The binder covers a mostly acidic face of the lipoyl-binding domain of the glycine cleavage system H protein from Thermoanaerobacter sp. Strands and loops make up most of this surface, with a helical patch at one edge, and its carboxylates lie among valines and an exposed tyrosine.

Target sequence: KAYIGITDYAQHSLGNIVYIELPEVGAELSAGDVLGVVESVKAASDVYTPVDGKVLEVNNAIVDDPSLVNNDPYGSWMALVE

Starting antibody Fv: VH: QVQLQESGPGLVKPSETLSLTCTVSGFSITRYALHWVRQAPGKGLEWLGVIVPNGHTSYNTPFTSRLTISVDTSKNQFSLKLSSVTAADTAVYYCARNSQMAILHWGQGTLVTVSS VL: EIVLTQSPDFQSVTPKEKVTITCRASQSIGSRLHWYQQKPDQSPKLLIKHASKLESGIPSRFSGSGSGTDFTLTINSLEAEDAATYYCQQRMTLRETFGQGTKLEIK

Predicted starting complex, target first:
């Protein structure tokens, strides 16, 4: 099992985040696939999965409040992959 | 099961406001980007705009002065209002939901005719 | 505004042929390009996301390639049911655009 978080991308080029899109629970992923998207008004950053696996859980708290990612980018996980 | 369904009047008079509602099920309306797309008869797809969970909207440039997209979370619905319509606004209107920046789930579409 | 230009606008094709449709962006969009199929009187259907990732349930005869400004949708062995109009779509930001469409018809 692996948690995949926003710290896996170059977040310094993004301004305030307005939208985060997470994968569907149960989705089968291959390494290198787009796991999700983090988007500000000026730019989007794709998050890629480093591993193969099925999505077990997603962090809906950051979808509900994307500013959590701006405030704590290292603590804000996106998906749990098996 | 994710489903989206458009509803609203099929006929709107010129200069009036076109108003459509999309009722959704199978997902939380407050967690996804929600789109309106239209297609004039015999023409291609035209993206109108999007609303994201925090209420931020982005509209296609020609529509910025006439288009409003909004969400009613209590009814699990989101809506489109397009003011000052002309015959050029006659189209099938689709509501839709994103998955990973692609538009995966589409409603069946509803034809709106702008005519006197 | 990012303009997507598809080619060709129309193509008459024979079953079992390999069909290639192109989409050119007016500026680089990385891999943020998606392909849709639309049959008459139906809603669009997502085929390929992120330039090359086949959506679940889509036949493997469909594939996508490209990055930057030049993208290709390929149908490796056309089936009669693939007669439809195909659209590319980009989302570099929250402002999206579709290409003008490519209509495929069976001879």
């Amino acid at each position: 099992k692996a948690y995949i978080g926003i710290t896996d991308y170059a977040q310094h080029s993004l301004g305030n985040i307005v939208y985060i899109e997470l994968p569907e629970v149960g989705a089968e992923l291959s390494a290198g696939d787009v796991l999700g998207v983090v988007e500000s008004v000026k730019a989007a950053s794709d998050v890629y999965t480093p591993v193969d696996g099925k999505v077990l859980e997603v962090n809906n708290a950051i979808v509900d409040d994307p500013s959590l990612v701006n405030n704590d980018p290292y603590g804000s996980w996106m998906a749990l992959v098996e | 099961q994710v489903q989206l369904q458009e509803s609203g009047p099929g006929l709107v008079k010129p200069s009036e406001t076109l108003s459509l509602t999309c009722t959704v099920s199978g997902f939380s309306i407050t967690r996804y980007a929600l789109h309106w797309v239209r297609q004039a008869p015999g023409k291609g797809l035209e993206w109108l705009g999007v609303i994201v969970p925090n209420g931020h909207t982005s509209y296609n440039t020609p529509f910025t002065s006439r288009l409003t997209i909004s969400v009613d979370t209590s009814k699990n619905q989101f809506s489109l209002k397009l003011s000052s319509v002309t015959a050029a606004d006659t189209a099938v209107y689709y509501c839709a939901r994103n998955s990973q920046m692609a538009i995966l789930h589409w409603g069946q579409g509803t034809l709106v005719t702008v005519s006197s | 505004e990012i303009v997507l230009t598809q080619s060709p606008d129309f193509q008459s094709v024979t079953p079992k042929e390999k069909v290639t449709i192109t989409c050119r962006a007016s500026q680089s969009i990385g891999s943020r390009l998606h392909w849709y199929q639309q049959k008459p009187d139906q809603s669009p259907k997502l085929l390929i996301k992120h330039a090359s990732k086949l959506e679940s349930g889509i036949p493997s005869r469909f594939s996508g390639s490209g990055s930057g400004t030049d993208f290709t949708l390929t149908i490796n062995s056309l089936e009669a049911e693939d007669a439809a109009t195909y659209y590319c779509q980009q989302r570099m930001t929250l402002r999206e655009t579709f290409g003008q469409g490519t209509k495929l018809e069976i001879k």

Every structure and effect described here is computed, and none rests on a binding measurement. HC and LC mark the binder's heavy and light chains, each numbered sequentially rather than by an antibody scheme; residues without a prefix belong to the target.

At the start, HC A33, HC V52 and HC P53 gather around Y19. Salt bridges join HC R31 to D64, HC R97 to E24, LC R32 to D46, LC K53 to D33 and LC R91 to E39.

## Mutant 1: HC 32 and 52, LC 91

The changes are Y to W at HC position 32, V to L at HC 52 and R to Y at LC 91. The predicted interface is far worse than that of the reference, the best design so far, which here is the start. In the reference, HC Y32 grazes Y19 and E24, HC V52 rests on Y19, and LC R91 pairs with E39. The mutant has no reliable pose, so crowding and lost charge are only suspects.

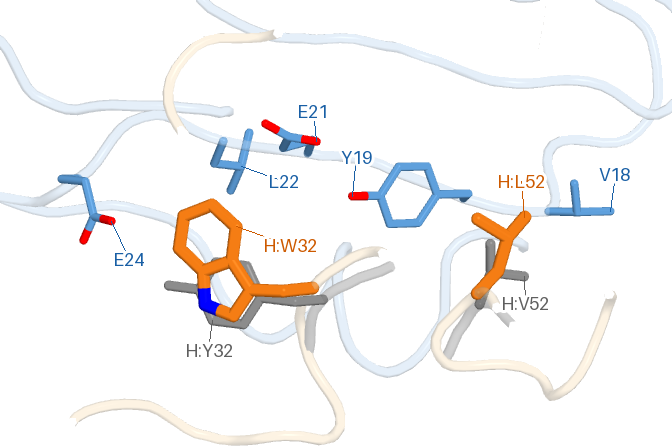
Y to W at HC 32 and V to L at HC 52 near Y19, E21 and E24, with old side chains gray, new ones orange and target residues blue. Here and below, any dashes link polar atoms that lie close in one sampled model; a bond that most other predictions lack is treated as absent in the text.

## Mutant 2: HC 52, 56 and 98

Changing V to F at HC 52, H to F at HC 56 and N to D at HC 98 is predicted to hurt binding badly. The original residues touch Y19, V41 and, lightly, E21, but the new ones cannot be placed with confidence. A ring may be too bulky against Y19, or the aspartate may repel E21.

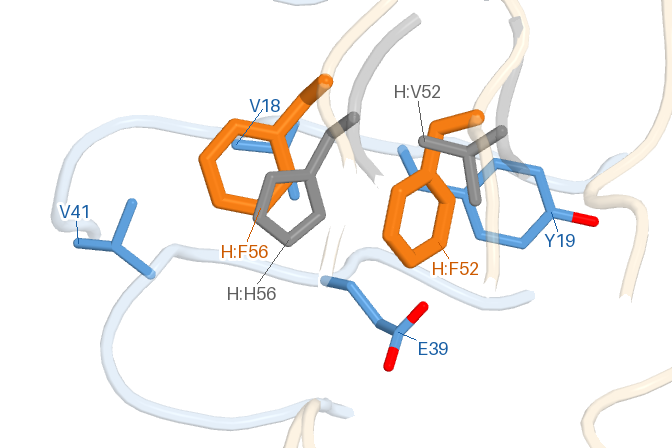
V to F at HC 52 and H to F at HC 56, with V18, Y19, E39 and V41.

## Mutant 3: HC 99, LC 53 and 93

With S to G at HC 99, K to N at LC 53 and T to H at LC 93, the expected effect is stronger binding. In CDR-L3, LC H93 lies against K42 and A43, where threonine only brushed the target. HC G99 loses a faint contact with E24, and LC N53 gives up the bridge to D33, which is evidently dispensable here.

Elsewhere, HC N54 reaches P66, HC M101 shifts from V37 to V34, and LC H50 gains a hydrogen bond to D46, while HC Q100 loses its backbone bond to E21. All three changes go forward in the new reference.

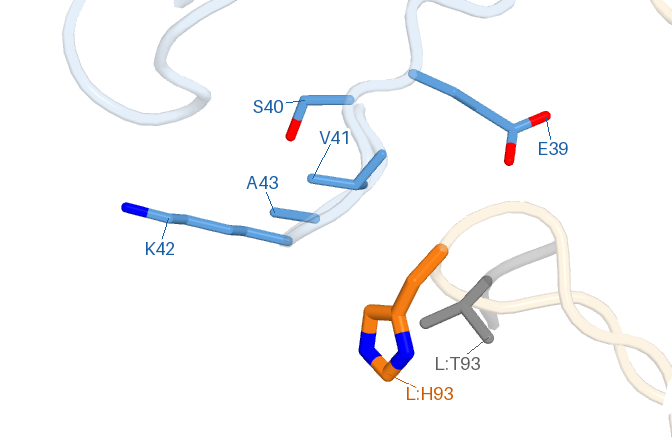
T to H at LC 93 beside the target stretch from E39 to A43.

## Mutant 4: HC 99

The binder carrying G back to S at HC 99 underperforms the reference in predicted binding. Serine in this CDR-H3 position only skims E21 and E24. HC M101 regains V37, but other contacts with P66, L35 and A44 go. Glycine therefore seems to contribute in this setting, perhaps by letting the loop settle differently, and it stays.

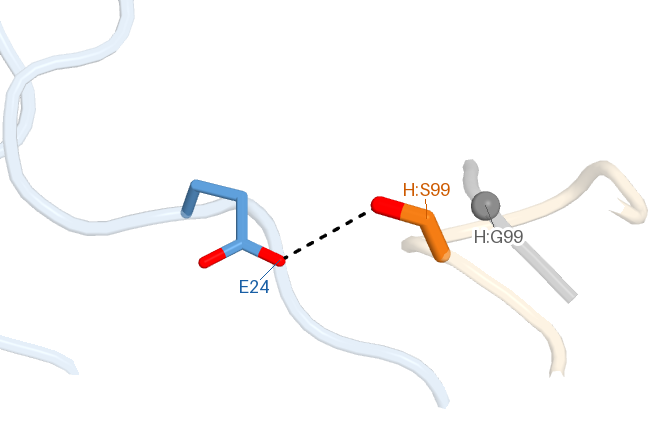
G to S at HC 99, with E24.

## Mutant 5: HC 53, LC 93 and 94

The variant with P to L at HC 53, H to V at LC 93 and L to F at LC 94 is expected to lose much of its affinity. In the reference, HC P53 sits on Y19 and V63, LC H93 on K42 and A43, and LC L94 on Y19 and E39. Three packing surfaces change shape at once, and without a trustworthy model of the complex their effects cannot be separated.

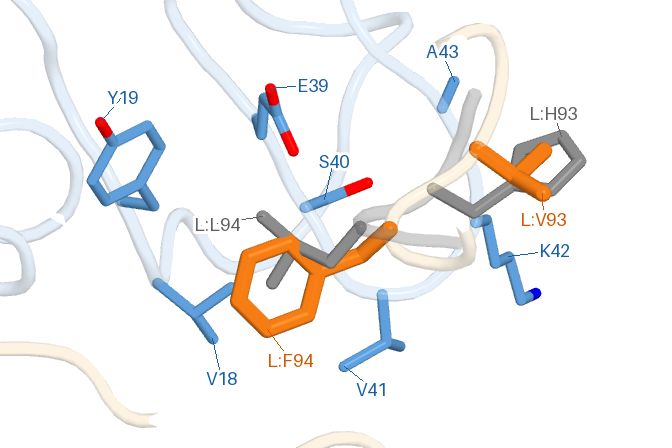
L to F at LC 94 and H to V at LC 93, with Y19, E39, K42 and A43.

## Mutant 6: HC 33, LC 50 and 94

If the binder acquires A to R at HC 33, H to V at LC 50 and L to I at LC 94, the modelled complex is far less stable. No convincing pose emerges. Arginine may not fit where HC A33 meets Y19, valine cannot reproduce the hydrogen bond from LC H50 to D46, and isoleucine may disturb the backbone bond from LC 94 to E39.

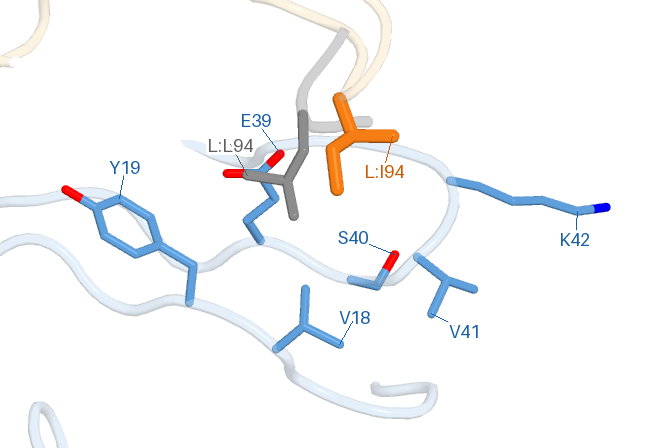
L to I at LC 94, with V18, Y19 and E39 through K42.

## Mutant 7: LC 91

For R to N at LC 91, the computed interface is far worse than the reference's. The arginine leans on Y19 and forms a salt bridge with E39; with asparagine, the binder finds no well-defined position. A short, neutral amide presumably lacks both the reach and the charge this site needs, and lost charge could also have contributed in mutant 1.

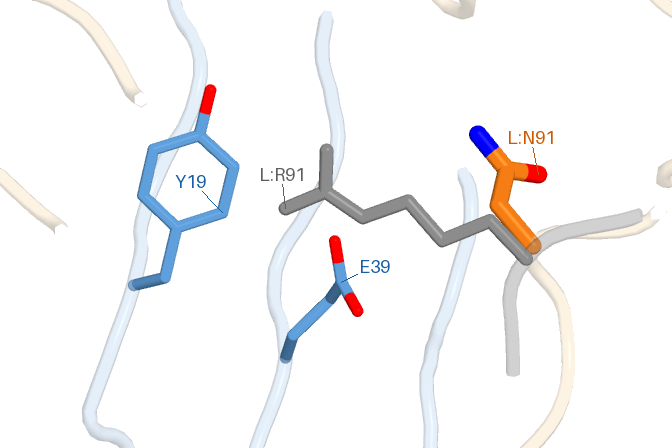
R to N at LC 91, laid onto the reference's pose, with Y19 and E39.

## Mutant 8: HC 31 and 53, LC 32

Together, R to K at HC 31, P to E at HC 53 and R to Q at LC 32 are predicted to damage binding severely. The old residues contact N60, the Y19 and V63 pair, and A44 and D46, respectively; the new arrangement is uncertain. Adding an acid and removing a base plausibly suits this negative surface poorly.

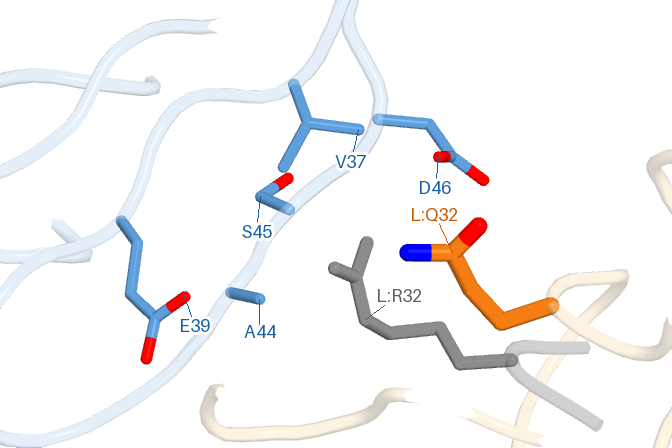
R to Q at LC 32, with V37, E39, A44 and D46.

## Mutant 9: HC 52

The expected effect of V to T at HC 52 is weaker binding. Threonine still rests on Y19, and LC R91 gains a bridge to E21, but nearby in CDR-H2, HC N54 loses its hydrogen bond to the V18 backbone. Since valine and threonine are nearly the same size, the cost probably comes from putting a hydroxyl into a nonpolar contact.

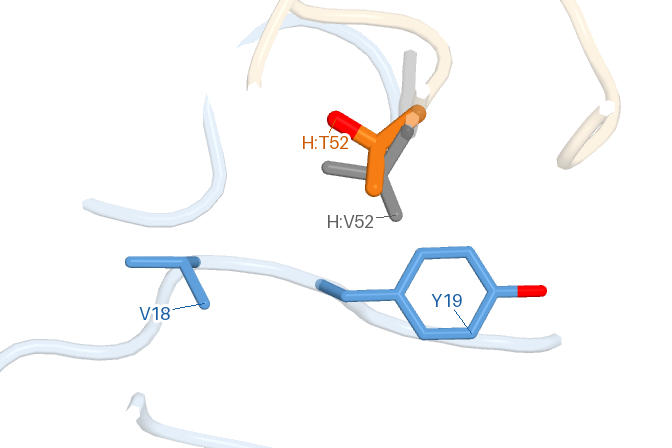
V to T at HC 52, with V18 and Y19.

## Mutant 10: LC 32

Carrying R to M at LC 32, the binder falls far short of the reference in predicted binding. This CDR-L1 arginine lies against A44 and pairs with D46, while the mutant has no dependable pose. Methionine keeps much of the length without the charge, which points to the salt bridge and agrees with the glutamine in mutant 8.

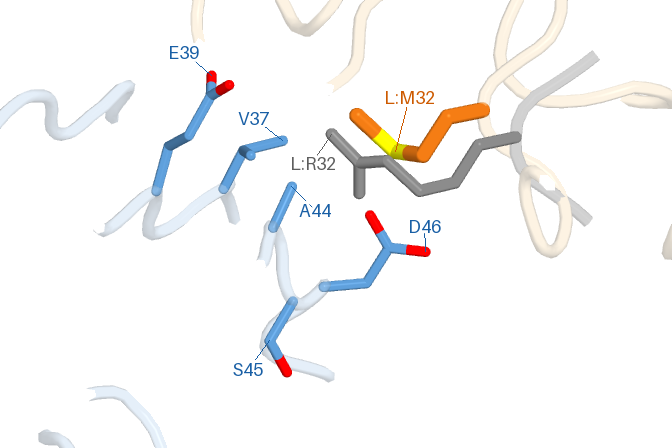
R to M at LC 32, with V37, E39, A44 and D46.

## Mutant 11: LC 96

The variant with E to R at LC 96 is predicted to gain affinity. The glutamate has no lasting contact with the target, whereas arginine forms a salt bridge with E39. Reversing the charge probably replaces a mild repulsion with an attraction. That apparently outweighs the loss of hydrogen bonds to L35 and D46 and of the contact between LC R91 and Y19. This becomes the reference.

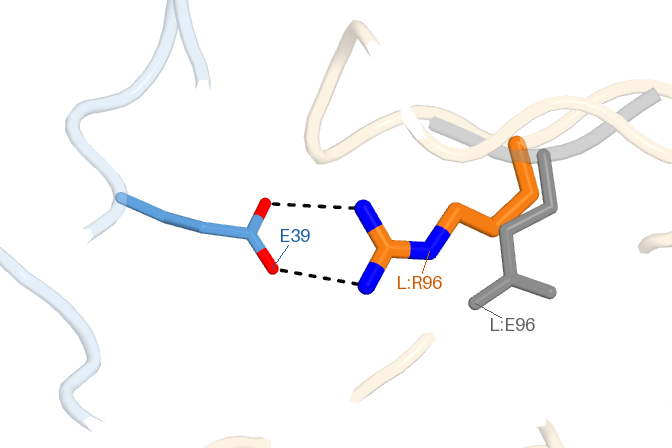
E to R at LC 96, with E39.

## Mutant 12: HC 101, LC 92 and 94

Given M to E at HC 101, M to G at LC 92 and L to G at LC 94, the complex is expected to be much less stable. In the reference, HC M101 touches V34 and bonds through its backbone to E21, LC M92 pairs backbone to backbone with A44, and LC L94 now makes only glancing contacts. The mutant cannot be placed reliably. An acid near E21 could be responsible, as could two glycines loosening CDR-L3.

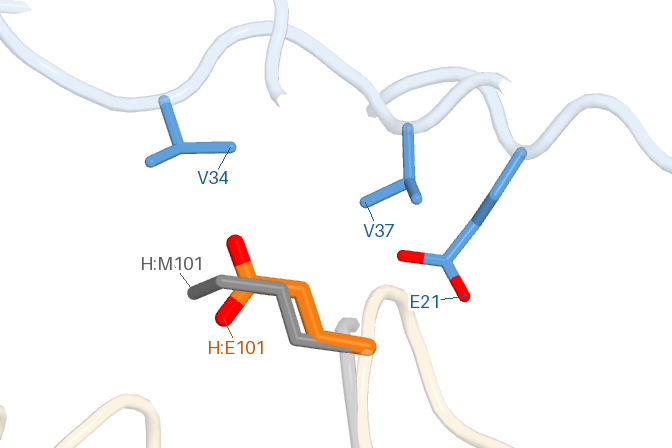
M to E at HC 101, laid onto the reference's pose, with E21, V34 and V37.

## Mutant 13: HC 56, 99 and 101

With H to F at HC 56, G to S at HC 99 and M to F at HC 101, the predicted interface is better than the reference's. Where methionine rested on V34, HC F101 spreads over E21 to P23 and V34 to V37, keeping the backbone bond to E21. HC F56 adds V41 to its contact with V18, HC S99 now hydrogen-bonds to E24, and HC Q100 recovers its backbone bond to E21.

Broader nonpolar packing is an attractive explanation, though no change is isolated. Serine was a handicap in mutant 4, so it either benefits from its new neighbours or is carried by them. All three changes enter the reference.

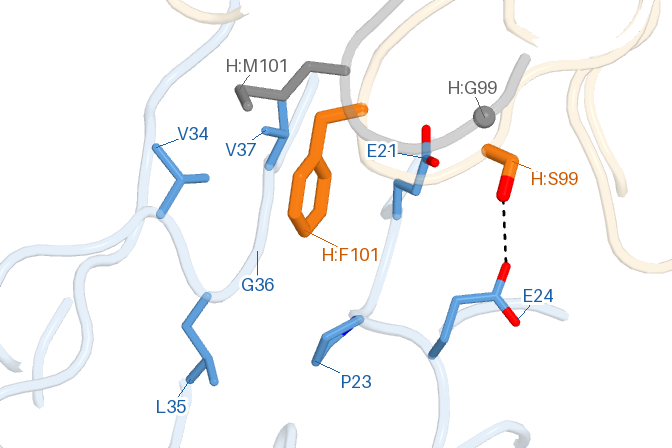
M to F at HC 101 and G to S at HC 99, with E21, P23, E24 and V34 through V37.

## Mutant 14: HC 54, 56 and 100

Changing N to M at HC 54, F to E at HC 56 and Q to K at HC 100 hurts predicted binding greatly. HC M54 still meets P66, and HC K100 trades the backbone bond to E21 for contact with E24. HC E56, however, lets go of V18 and V41, and HC P53 comes off V63, although LC L94 regains E39. A carboxylate facing two valines looks the likeliest problem.

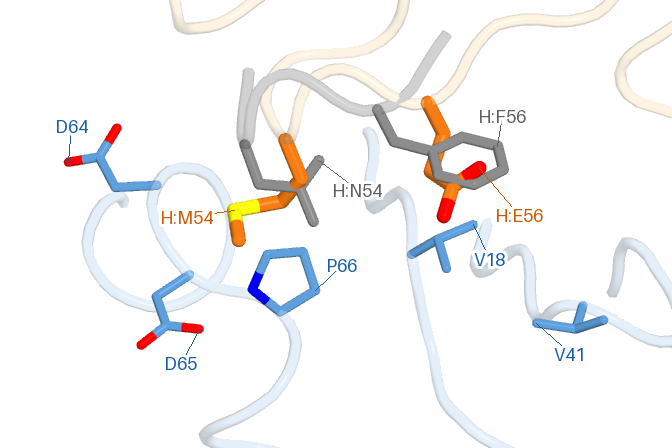
N to M at HC 54 and F to E at HC 56, with V18, V41, D64 and P66.

## Mutant 15: HC 100

With Q to K at HC 100 alone, binding is expected to be neither appreciably stronger nor weaker. Lysine keeps the backbone bond to E21 and touches E24 without forming a salt bridge, while a few light-chain contacts rearrange. The reference is retained. The loss in mutant 14 therefore probably traces to HC 54, HC 56 or both.

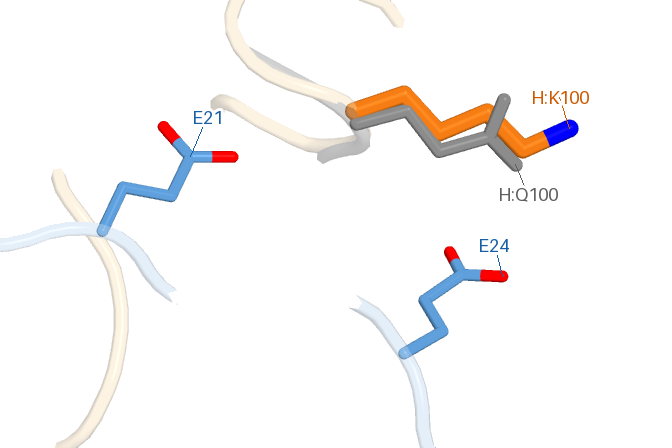
Q to K at HC 100, with E21 and E24.

## What the target wants

The best design is mutant 13, predicted to bind far better than the start. It differs from the start by HC F56, HC F101, LC N53, LC H93 and LC R96.

Its sequence: VH: QVQLQESGPGLVKPSETLSLTCTVSGFSITRYALHWVRQAPGKGLEWLGVIVPNGFTSYNTPFTSRLTISVDTSKNQFSLKLSSVTAADTAVYYCARNSQFAILHWGQGTLVTVSS VL: EIVLTQSPDFQSVTPKEKVTITCRASQSIGSRLHWYQQKPDQSPKLLIKHASNLESGIPSRFSGSGSGTDFTLTINSLEAEDAATYYCQQRMHLRRTFGQGTKLEIK

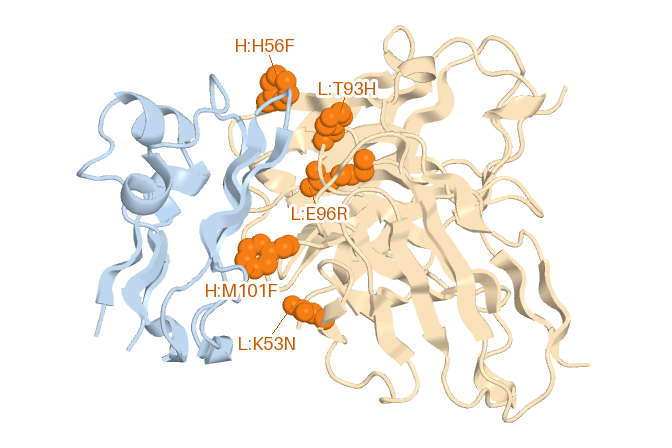
The whole final complex, with the target pale blue, the binder pale orange and side chains that differ from the start as orange spheres.

The predictions favor light-chain arginines facing the target's acids, and single changes support each of them. In the final model, LC R32 and LC R91 pair with D46, and LC R96 takes E39, the earlier partner of LC R91.

On the heavy chain, they favor compact nonpolar residues around Y19: HC V52 and, on less direct evidence, HC A33 and HC P53. Aromatic rings appear to suit HC 56, against V18 and V41, and HC 101, across P23 and V34 to V37, though these arrived together. CDR-H3 holds E21 and E24 through hydrogen bonds, and HC 100, which uses its backbone, accepts glutamine or lysine.

The predictions argue against neutralizing LC 32 or LC 91 and against making HC 52 polar. More tentatively, because those changes came in groups, they discourage extra bulk around Y19 and new acidic residues facing this surface.